A nanobody against a Loigolactobacillus dienelactone hydrolase domain

An arginine at the end of a short helix marked the centre of this site, with lysines and exposed leucines close by. The target was a dienelactone hydrolase domain-containing protein from Loigolactobacillus, and the binder was a nanobody. All structures and outcomes here came from prediction rather than measurement, and real binding may differ.

Target sequence: MYVGYFDSFYDLPQLNKHLRCHWRAYYPAKKVGIKAPIAAGKFPLILTLNLPADCGQILAAAGNIVCQLQFPQRHATTPNDYPQWLAEHPRLVAANKQAVKQSLLVIEQLLSPHQINSAPLQAHIRPQQVGACGYGFGGSVALELLRRSHLIMAASGATSYLASQKWASPCEQPQLLIQSPAKPGLSPIFKRARKRAYLYTTPQLTPAKLTTLSRSFFAASFAHQPFDFAQLF

Starting nanobody: QVQLAESGGGLVQPGGSLRLSCSASGGIFRIFEMGWYRQAPGKQRELVASIFIFLKIKTNYADSVKGRFTISRDNVEKRVYLEMNNLKPEDTAVYYCNADDLRGDYWGQGTQVTVSS

Predicted structure:
């Protein structure tokens, strides 16, 4: 599919008095380019978190409306004992929760019929098919979003940690967990999963790997189908 | 300043029931989630039950309380309840109310629940 894009923002004074959240849309379009007319029909919404532009373009070419957000990079050790690790990283946990609240407010605005900055997209979004896809800190945010809200039907994260007090919470929605063998901080998360959790361990944890797997993962999840790792290998 | 008022804790025999209540007042802006956590001596604080209320309602329960505990919310009064049935000695803990408001994360002072024969 052709891909269009545009930049926009929401003012989120409810979260922070002066907060302007900048975002970029990528979407299926009638032709390539900036502000190109959106393709006919309705599409799932995927929120990408700390992913580069080419990842959003790939997901949009696959028939999704993409909202790209960027958060400040956050470095941390790899968790082994989550309760202790969380107690040692209170600022990261707070930053993760703040990014989750910001992401939920952005989704609320994107789904609102009254928001002028996203009016071209709102009519083309399937509000029941919302996903989150994140890398690094953005991966931790995507996985917490899934645990906190039924708005998020499925999430994928390529990261070494989940900086959330919800780390142990049961999660029934589909999740794709991608980690490196050197930094297996998602293994405890996978061990607690009930169903439709998928763990992929790779020596090179990259945005490109996350996007390739996530494209198939979201297609399956939005169709209420199991994700089939065997076809990817 | 957001304040959480907890009530309903106490001493109960195994198999008994208690109802915890928590109300949120003060500088509340927009609540995303309310819930109950518990901490027994020598153990880490754990989620018991929560109700997420941003756009779509989602309830969550710890496996150890599923089918015995029920969380509910009074939509008008910014209040949450925890109905605890068929209580067991392992439910003995300090129970903390939590409210995750748009501007902050708030905790009650805790209420003791003791289940003993």
């Amino acid at each position: 599919m052709y891909v269009g894009y545009f930049d926009s923002f929401y003012d989120l004074p409810q979260l922070n008095k002066h907060l302007r959240c900048h975002w970029r849309a990528y979407y299926p379009a009638k032709k390539v380019g900036i502000k190109a007319p959106i393709a006919a029909g309705k599409f799932p919404l995927i929120l990408t978190l700390n992913l580069p532009a080419d990842c959003g373009q790939i997901l949009a070419a696959a028939g999704n409306i993409v909202c790209q957000l960027q958060f400040p990079q956050r470095h941390a050790t790899t968790p082994n004992d989550y309760p202790q690790w969380l107690a040692e990283h209170p600022r990261l946990v707070a930053a993760n929760k703040q990014a989750v609240k910001q992401s939920l407010l952005v989704i609320e605005q994107l789904l609102s019929p009254h928001q002028i900055n996203s009016a071209p997209l709102q009519a083309h979004i399937r509000p029941q098919q919302v996903g989150a896809c994140g890398y690094g800190f953005g991966g931790s945010v995507a996985l917490e979003l899934l645990r906190r809200s039924h708005l998020i039907m499925a999430a994928s994260g390529a990261t070494s940690y989940l900086a959330s007090q919800k780390w142990a919470s049961p999660c029934e929605q589909p999740q794709l967990l991608i980690q490196s063998p050197a930094k297996p901080g998602l293994s405890p998360i996978f061990k607690r999963a009930r169903k439709r959790a998928y763990l992929y361990t790779t020596p090179q944890l990259t945005p490109a790997k996350l996007t390739t797997l996530s494209r198939s993962f979201f297609a399956a999840s939005f169709a209420h189908q199991p994700f089939d790792f065997a076809q990817l290998f | 300043q957001v304040q959480l008022a907890e009530s309903g804790g106490g001493l109960v025999q195994p198999g008994g029931s208690l109802r915890l209540s928590c109300s949120a007042s003060g500088g509340i802006f927009r609540i995303f989630e309310m819930g109950w956590y518990r901490q027994a001596p020598g153990k880490q604080r754990e989620l018991v039950a929560s109700i997420f209320i941003f756009l779509k309602i989602k309830t969550n329960y710890a496996d150890s309380v599923k089918g015995r505990f029920t969380i509910s919310r009074d939509n008008v009064e910014k209040r949450v309840y925890l109905e605890m049935n068929n209580l067991k000695p392992e439910d003995t803990a300090v129970y903390y109310c939590n409210a995750d408001d748009l501007r902050g994360d708030y905790w009650g002072q805790g209420t003791q629940v003791t289940v003993s024969s």

Residues are numbered sequentially along each chain, not by an antibody scheme. The arginine, target Arg148, began in a salt bridge with binder Glu33. Each variant was made from, and compared with, the best design up to that point, called the parent sequence.

1. Asparagine in place of Arg30 in CDR1, with glutamate in place of Arg103 in CDR3, presumably made the binder inferior to the parent sequence. Arg30 had formed a salt bridge with target Glu108, while Arg103 only grazed target Gln14. Losing that charge pair may have mattered, but the variant could not be placed reliably, and the two substitutions could not be separated.

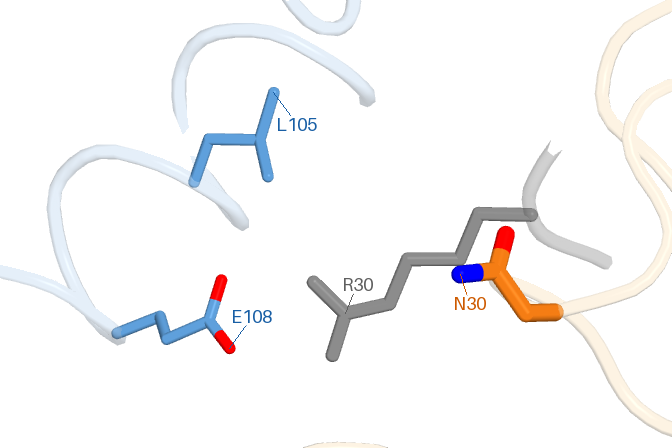
Asparagine in place of Arg30 near target Leu105 and Glu108, with the old side chain gray, the new one orange and target residues blue. Only one of the repeated predictions is pictured each time, with dashes for its possible hydrogen bonds; some don't hold up in repeat predictions, and the text doesn't count them.

2. For proline in place of Ile57 in CDR2, the comparison with the parent sequence predicted better binding, and the proline was kept. Either residue just brushed target His150, and the binder actually lost packing of Phe29 on target Gln14 and Leu55 on target Leu151. The contacts did not explain the gain, although proline may have stiffened the loop usefully.

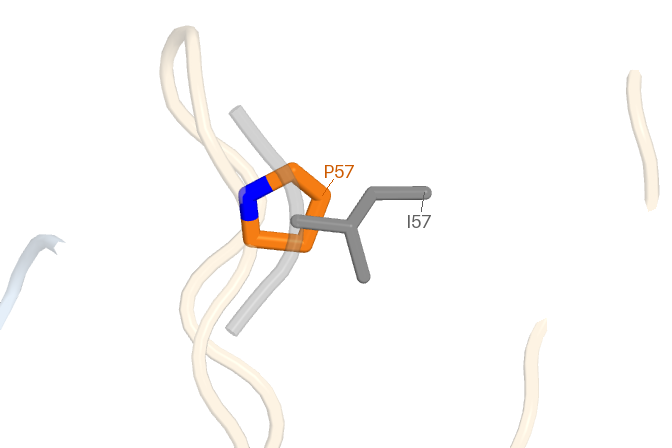
Proline in place of Ile57, with no target residue near enough to be drawn.

3. The variant with glycine in place of Lys56 in CDR2 and phenylalanine in place of Leu102 in CDR3 was set against the parent sequence, and its predicted binding was superior. Lys56 had leaned on target His150, whereas glycine made a main-chain hydrogen bond to that residue's backbone. Binder Leu55 also gained a backbone hydrogen bond to target Ser149 and recovered Leu151. Phe102 kept leucine's packing on target Gln14, Leu15 and Leu105, and added packing and a backbone hydrogen bond with Lys101. Either substitution could have contributed, and both were carried forward.

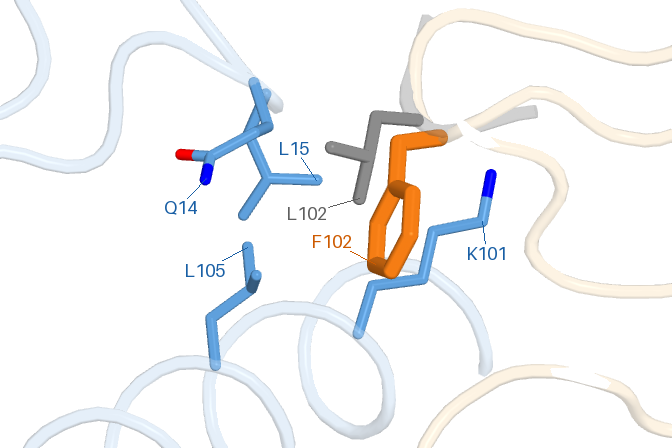
Phenylalanine in place of Leu102 among target Gln14, Leu15, Lys101 and Leu105.

4. The bottom line on asparagine in place of Gly56 was much poorer predicted binding. The new side chain rested on target His150 and Leu151, but the backbone hydrogen bond to His150 disappeared. That suggested the close approach of the two main chains depended on glycine's small size or conformational freedom.

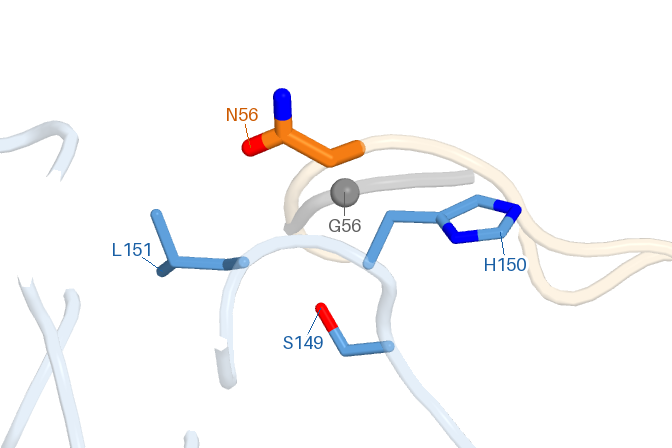
Asparagine in place of Gly56 beside target Ser149, His150 and Leu151.

5. With the parent sequence as the baseline, leucine in place of Phe52 in CDR2 raised the predicted affinity and was adopted. The ring had packed on target Leu104, Arg148 and Ser149; leucine touched only Ser149. Elsewhere, binder Glu33 gained a salt bridge with target Lys97, and framework Asn60 settled on target Lys166. Removing bulk here may have let the surrounding residues seat better.

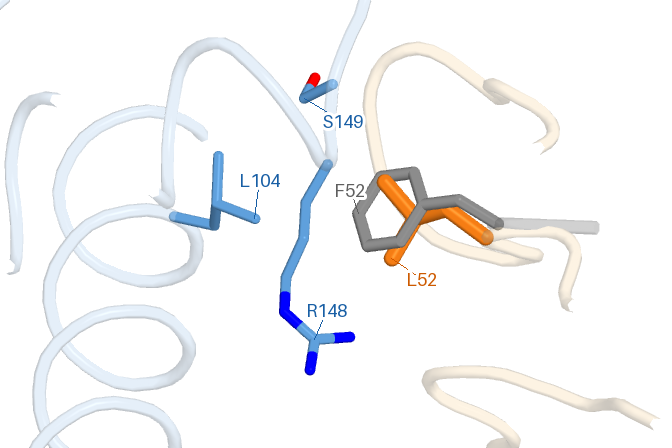
Leucine in place of Phe52 near target Leu104, Arg148 and Ser149.

6. In terms of binding, serine in place of Leu52 presumably left the binder on par with the parent sequence, so leucine stayed. Serine traded packing on target Ser149 for packing and a hydrogen bond with Arg148, which binder Phe32 now also touched. Binder Gly56, however, lost a backbone hydrogen bond it had been making to Ser149. The gains and losses appeared to cancel.

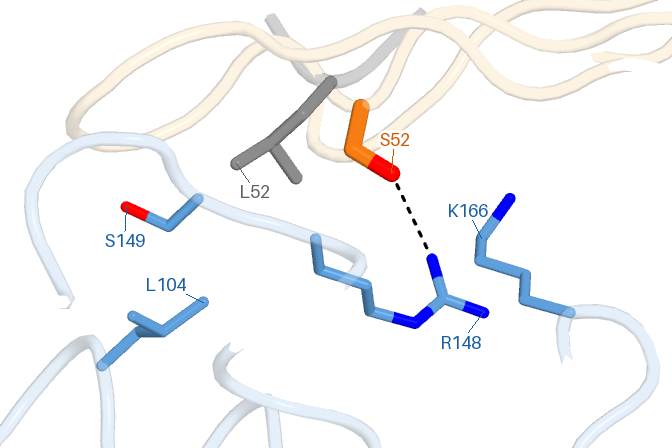
Serine in place of Leu52 with target Leu104, Arg148, Ser149 and Lys166.

7. Aspartate in place of Gly56 came out far worse than the parent sequence in the prediction. It packed on target His150 but gave up glycine's backbone hydrogen bonds to Ser149 and His150, and binder Leu55 slipped off target Ile107. Since neutral asparagine had also fared badly, having a side chain here seemed a likelier problem than charge.

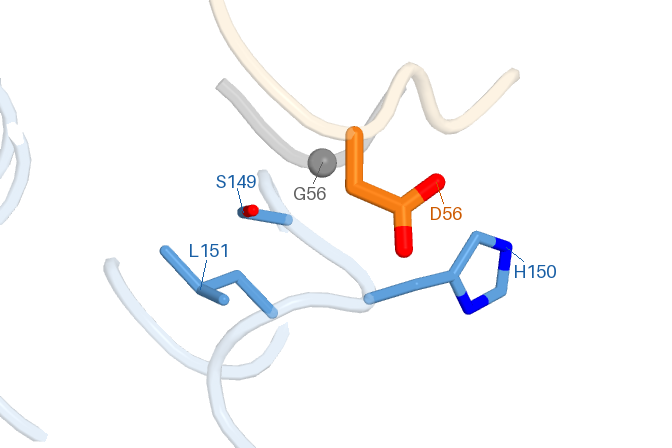
Aspartate in place of Gly56 beside target Ser149, His150 and Leu151.

8. Methionine in place of Phe32 and tyrosine in place of Glu33, both in CDR1, gave a variant whose modelled binding was far inferior to that of the parent sequence. Phe32 had lain across target Lys97, Lys101 and Leu104, of which methionine kept only Lys101. Glu33 had paired with target Lys97, Arg148 and Lys166, whereas tyrosine merely packed on Lys166. The binder shifted, gaining a framework salt bridge from Asp63 to target Arg194 but losing hydrogen bonds from Ser50, Gly56 and Lys58. Removing an acid from that basic cluster was a plausible cause, though methionine may have shared the blame.

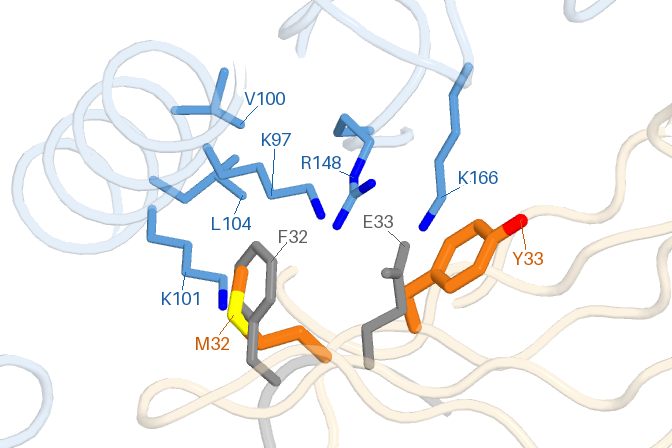
Methionine in place of Phe32 and tyrosine in place of Glu33, facing target Lys97, Val100, Lys101, Leu104, Arg148 and Lys166.

9. For arginine in place of Leu55 in CDR2, the verdict was much poorer predicted binding. Leucine had packed on target Ile107, Glu108 and Leu151, with its backbone bonded to Ser149. Arginine kept Leu151 and formed a salt bridge with Glu108, but lost Ile107 and the hydrogen bond, while binder Phe32 and Glu33 both let go of target Lys97. A new charge pair apparently could not replace a snug hydrophobic fit.

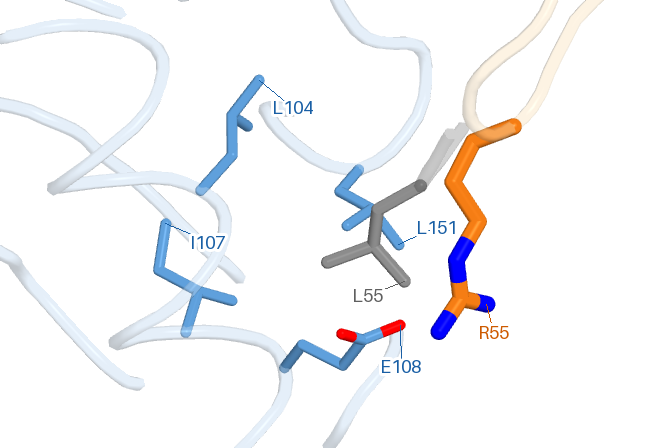
Arginine in place of Leu55 near target Leu104, Ile107, Glu108 and Leu151.

10. Relative to the parent sequence, glutamate in place of Phe102 with leucine in place of Arg103 sharply lowered the expected affinity. Phe102 had nestled against target Leu15 and Leu105, and Arg103 had by now come to pack on Leu15 and hydrogen-bond to the backbone of target Pro13 and Gln14. No dependable pose emerged for the variant. A carboxylate would suit those leucines poorly, but its effect was not isolated.

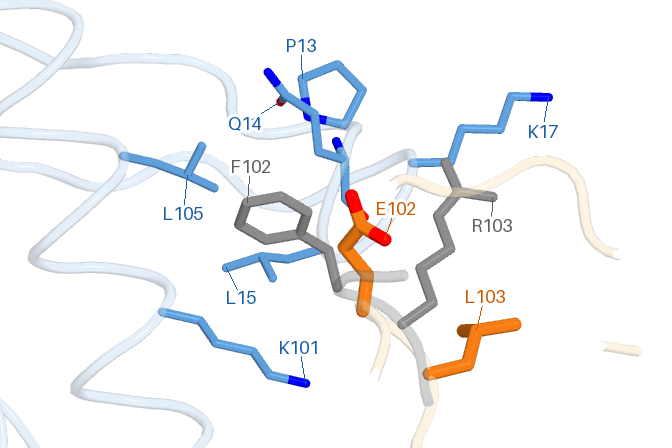
Glutamate in place of Phe102 and leucine in place of Arg103, with target Pro13, Gln14, Leu15, Lys17, Lys101 and Leu105.

11. Isoleucine in place of Leu52, together with threonine in place of Phe54 in CDR2, presumably made a weaker binder than the parent sequence. Residue 52 moved its contact from target Ser149 to Arg148. Phe54 had covered target Leu104, Leu105 and Glu108 on one helix, where threonine made no lasting contact. Binder Leu55 also lost target Ile107, and Gly56 its bond to Ser149. Uncovering the helix seemed the likelier cost, although isoleucine was never tried alone.

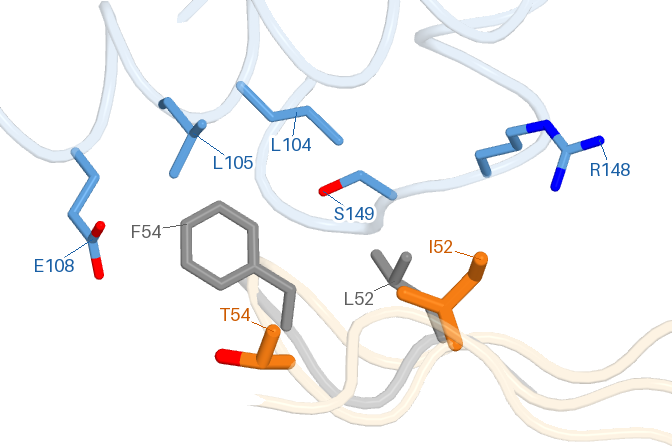
Isoleucine in place of Leu52 and threonine in place of Phe54, near target Leu104, Leu105, Glu108, Arg148 and Ser149.

12. Asparagine in place of Leu52 with isoleucine in place of Pro57 was computed to be about equivalent to the parent sequence and was not taken up. Asparagine packed on target Arg148 instead of Ser149, and residue 57 still only skimmed target His150. Binder Phe29 and Phe32 gained packing, while Gly56 and Arg103 each lost a contact. Proline thus looked dispensable in this setting, unless asparagine masked its loss.

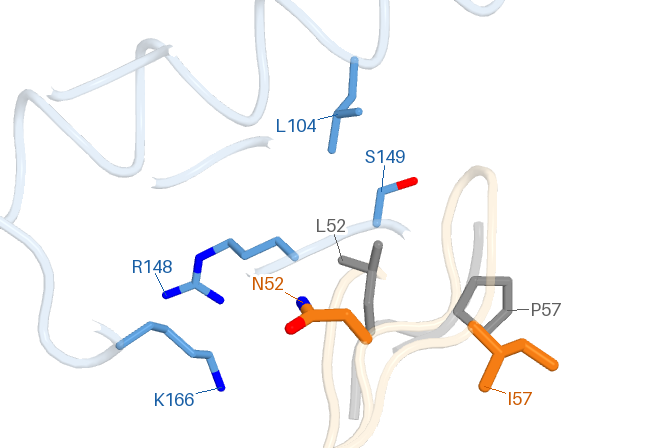
Asparagine in place of Leu52 and isoleucine in place of Pro57, with target Leu104, Arg148, Ser149 and Lys166.

13. Set against the parent sequence, the variant with threonine in place of Leu52 and glycine in place of Leu55 was inferior in predicted binding. Threonine hydrogen-bonded to target Arg148, as serine had. Gly55 preserved the backbone bond to target Ser149 but had no side chain to cover Ile107, Glu108 and Leu151. Given the tolerance of small polar residues at 52, the missing leucine at 55 was the more probable cause.

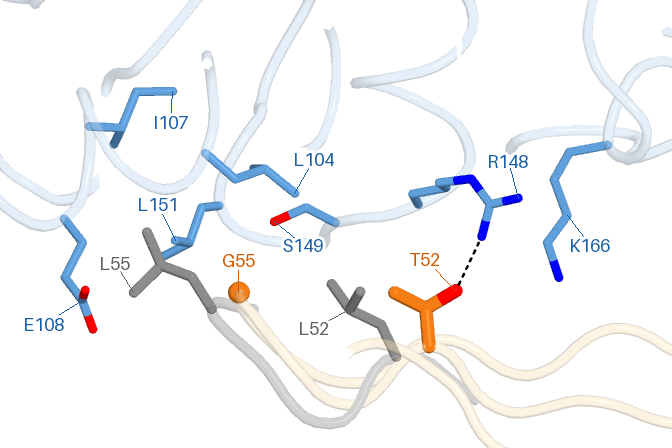
Glycine in place of Leu55 and threonine in place of Leu52, among target Leu104, Ile107, Glu108, Arg148, Ser149, Leu151 and Lys166.

14. The upshot of aspartate in place of Glu33, with glutamate in place of Asp105 in CDR3, was far poorer predicted binding. Residue 105 kept its salt bridge with target Lys97. The shorter Asp33 still paired with target Arg148 and Lys166 but no longer reached Lys97; binder Phe32 lost that lysine too, and Asn60 left Lys166. With both charges conserved, side-chain length evidently mattered, perhaps chiefly at 33.

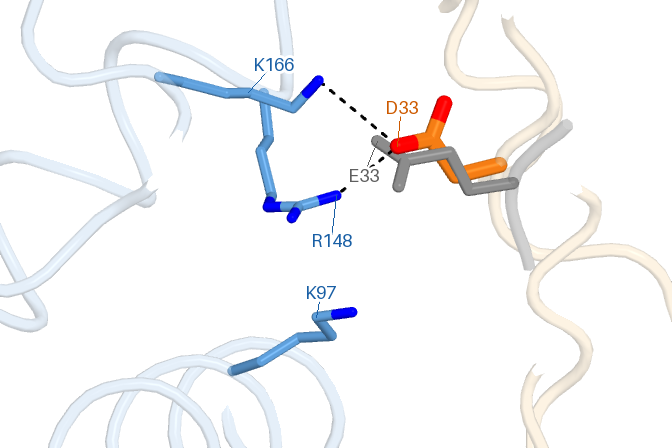
Aspartate in place of Glu33 facing target Lys97, Arg148 and Lys166.

15. Alanine in place of Arg103 held the predicted affinity near that of the parent sequence, which was retained. The hydrogen bonds to the backbone of target Pro13 and Gln14 vanished, leaving only glancing contact with Gln14 and Leu15. Arginine therefore seemed to add little. That pointed towards Arg30 and Phe102 in the earlier paired substitutions, though glutamate or leucine at 103 might have done harm of their own.

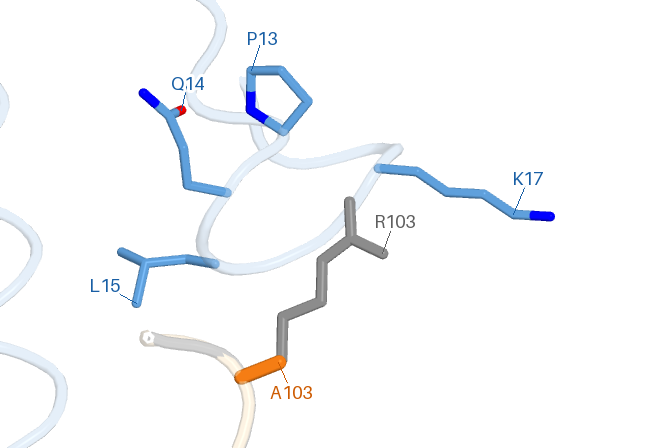
Alanine in place of Arg103 beside target Pro13, Gln14, Leu15 and Lys17.

16. Leucine in place of Glu33 presumably left the binder far inferior to the parent sequence at binding the target. Leucine could make none of the salt bridges with target Lys97, Arg148 and Lys166, and the model found no convincing way to dock it. This single substitution supported what the tyrosine and aspartate variants had suggested: the basic cluster favored an acid with glutamate's reach.

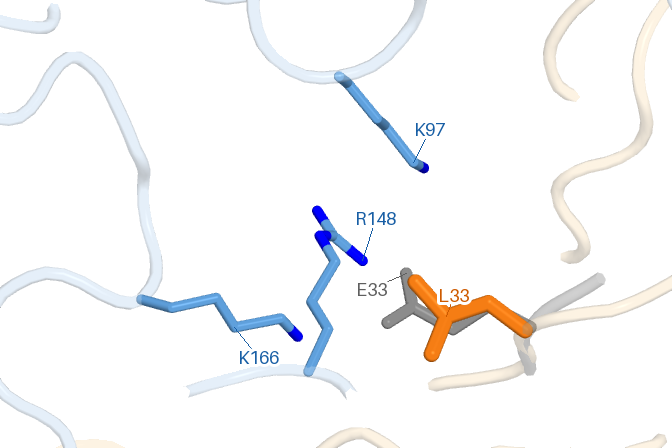
Leucine in place of Glu33, laid onto the earlier design's pose, with target Lys97, Arg148 and Lys166.

17. Threonine in place of Ile28 in CDR1, combined with serine in place of Leu52, was predicted to bind better than the parent sequence, and both were kept. Serine again hydrogen-bonded to target Arg148, binder Phe32 packed on that arginine, and Gly56 lost its bond to target Ser149. Binder Asp100 also gained packing on target Lys97. Serine alone had made little difference, which implicated threonine, at least in this pairing. Yet neither residue at 28 touched the target steadily, so any effect was probably indirect.

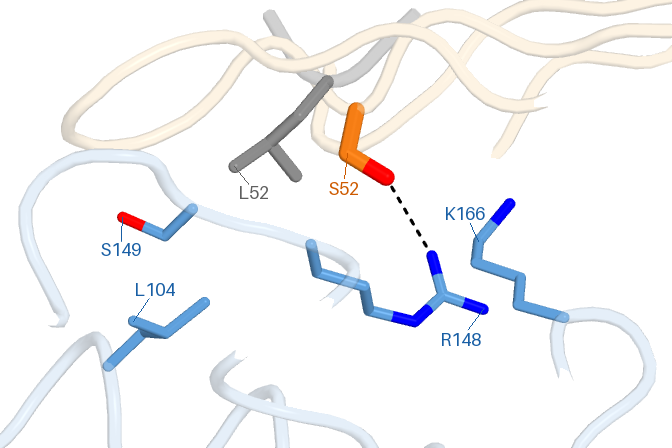
Serine in place of Leu52 alongside target Leu104, Arg148, Ser149 and Lys166.

That variant was the best overall, with a confidently modelled interface and far better predicted binding than the starting nanobody. It differed from the start at Thr28, Ser52, Gly56, Pro57 and Phe102.

Final nanobody: QVQLAESGGGLVQPGGSLRLSCSASGGTFRIFEMGWYRQAPGKQRELVASISIFLGPKTNYADSVKGRFTISRDNVEKRVYLEMNNLKPEDTAVYYCNADDFRGDYWGQGTQVTVSS

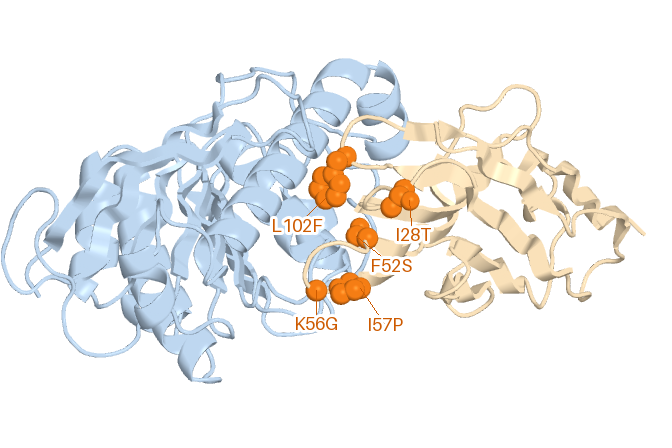
The final complex, with the target pale blue, the binder pale orange and the side chains that differ from the start as orange spheres.

The predictions favored, above all, glutamate at binder position 33 between target Lys97, Arg148 and Lys166, and glycine at 56 against the backbone of target His150. They also favored hydrophobic cover for the target helix bearing Leu104, Leu105 and Ile107: leucine at 55 and, on evidence from paired substitutions only, phenylalanine at 32, 54 and 102. Binder Arg30, Asp100 and Asp105 supplied complementary charges and Lys58 added hydrogen bonds, though none was tested alone. Position 52 did better with leucine or serine than with phenylalanine, while 103 tolerated alanine. Proline at 57 and threonine at 28 accompanied gains that their contacts did not explain. The changes to avoid, by these predictions, were removing or shortening the acid at 33, adding a side chain at 56, and trading the hydrophobic residues over the helix for charged or very small ones.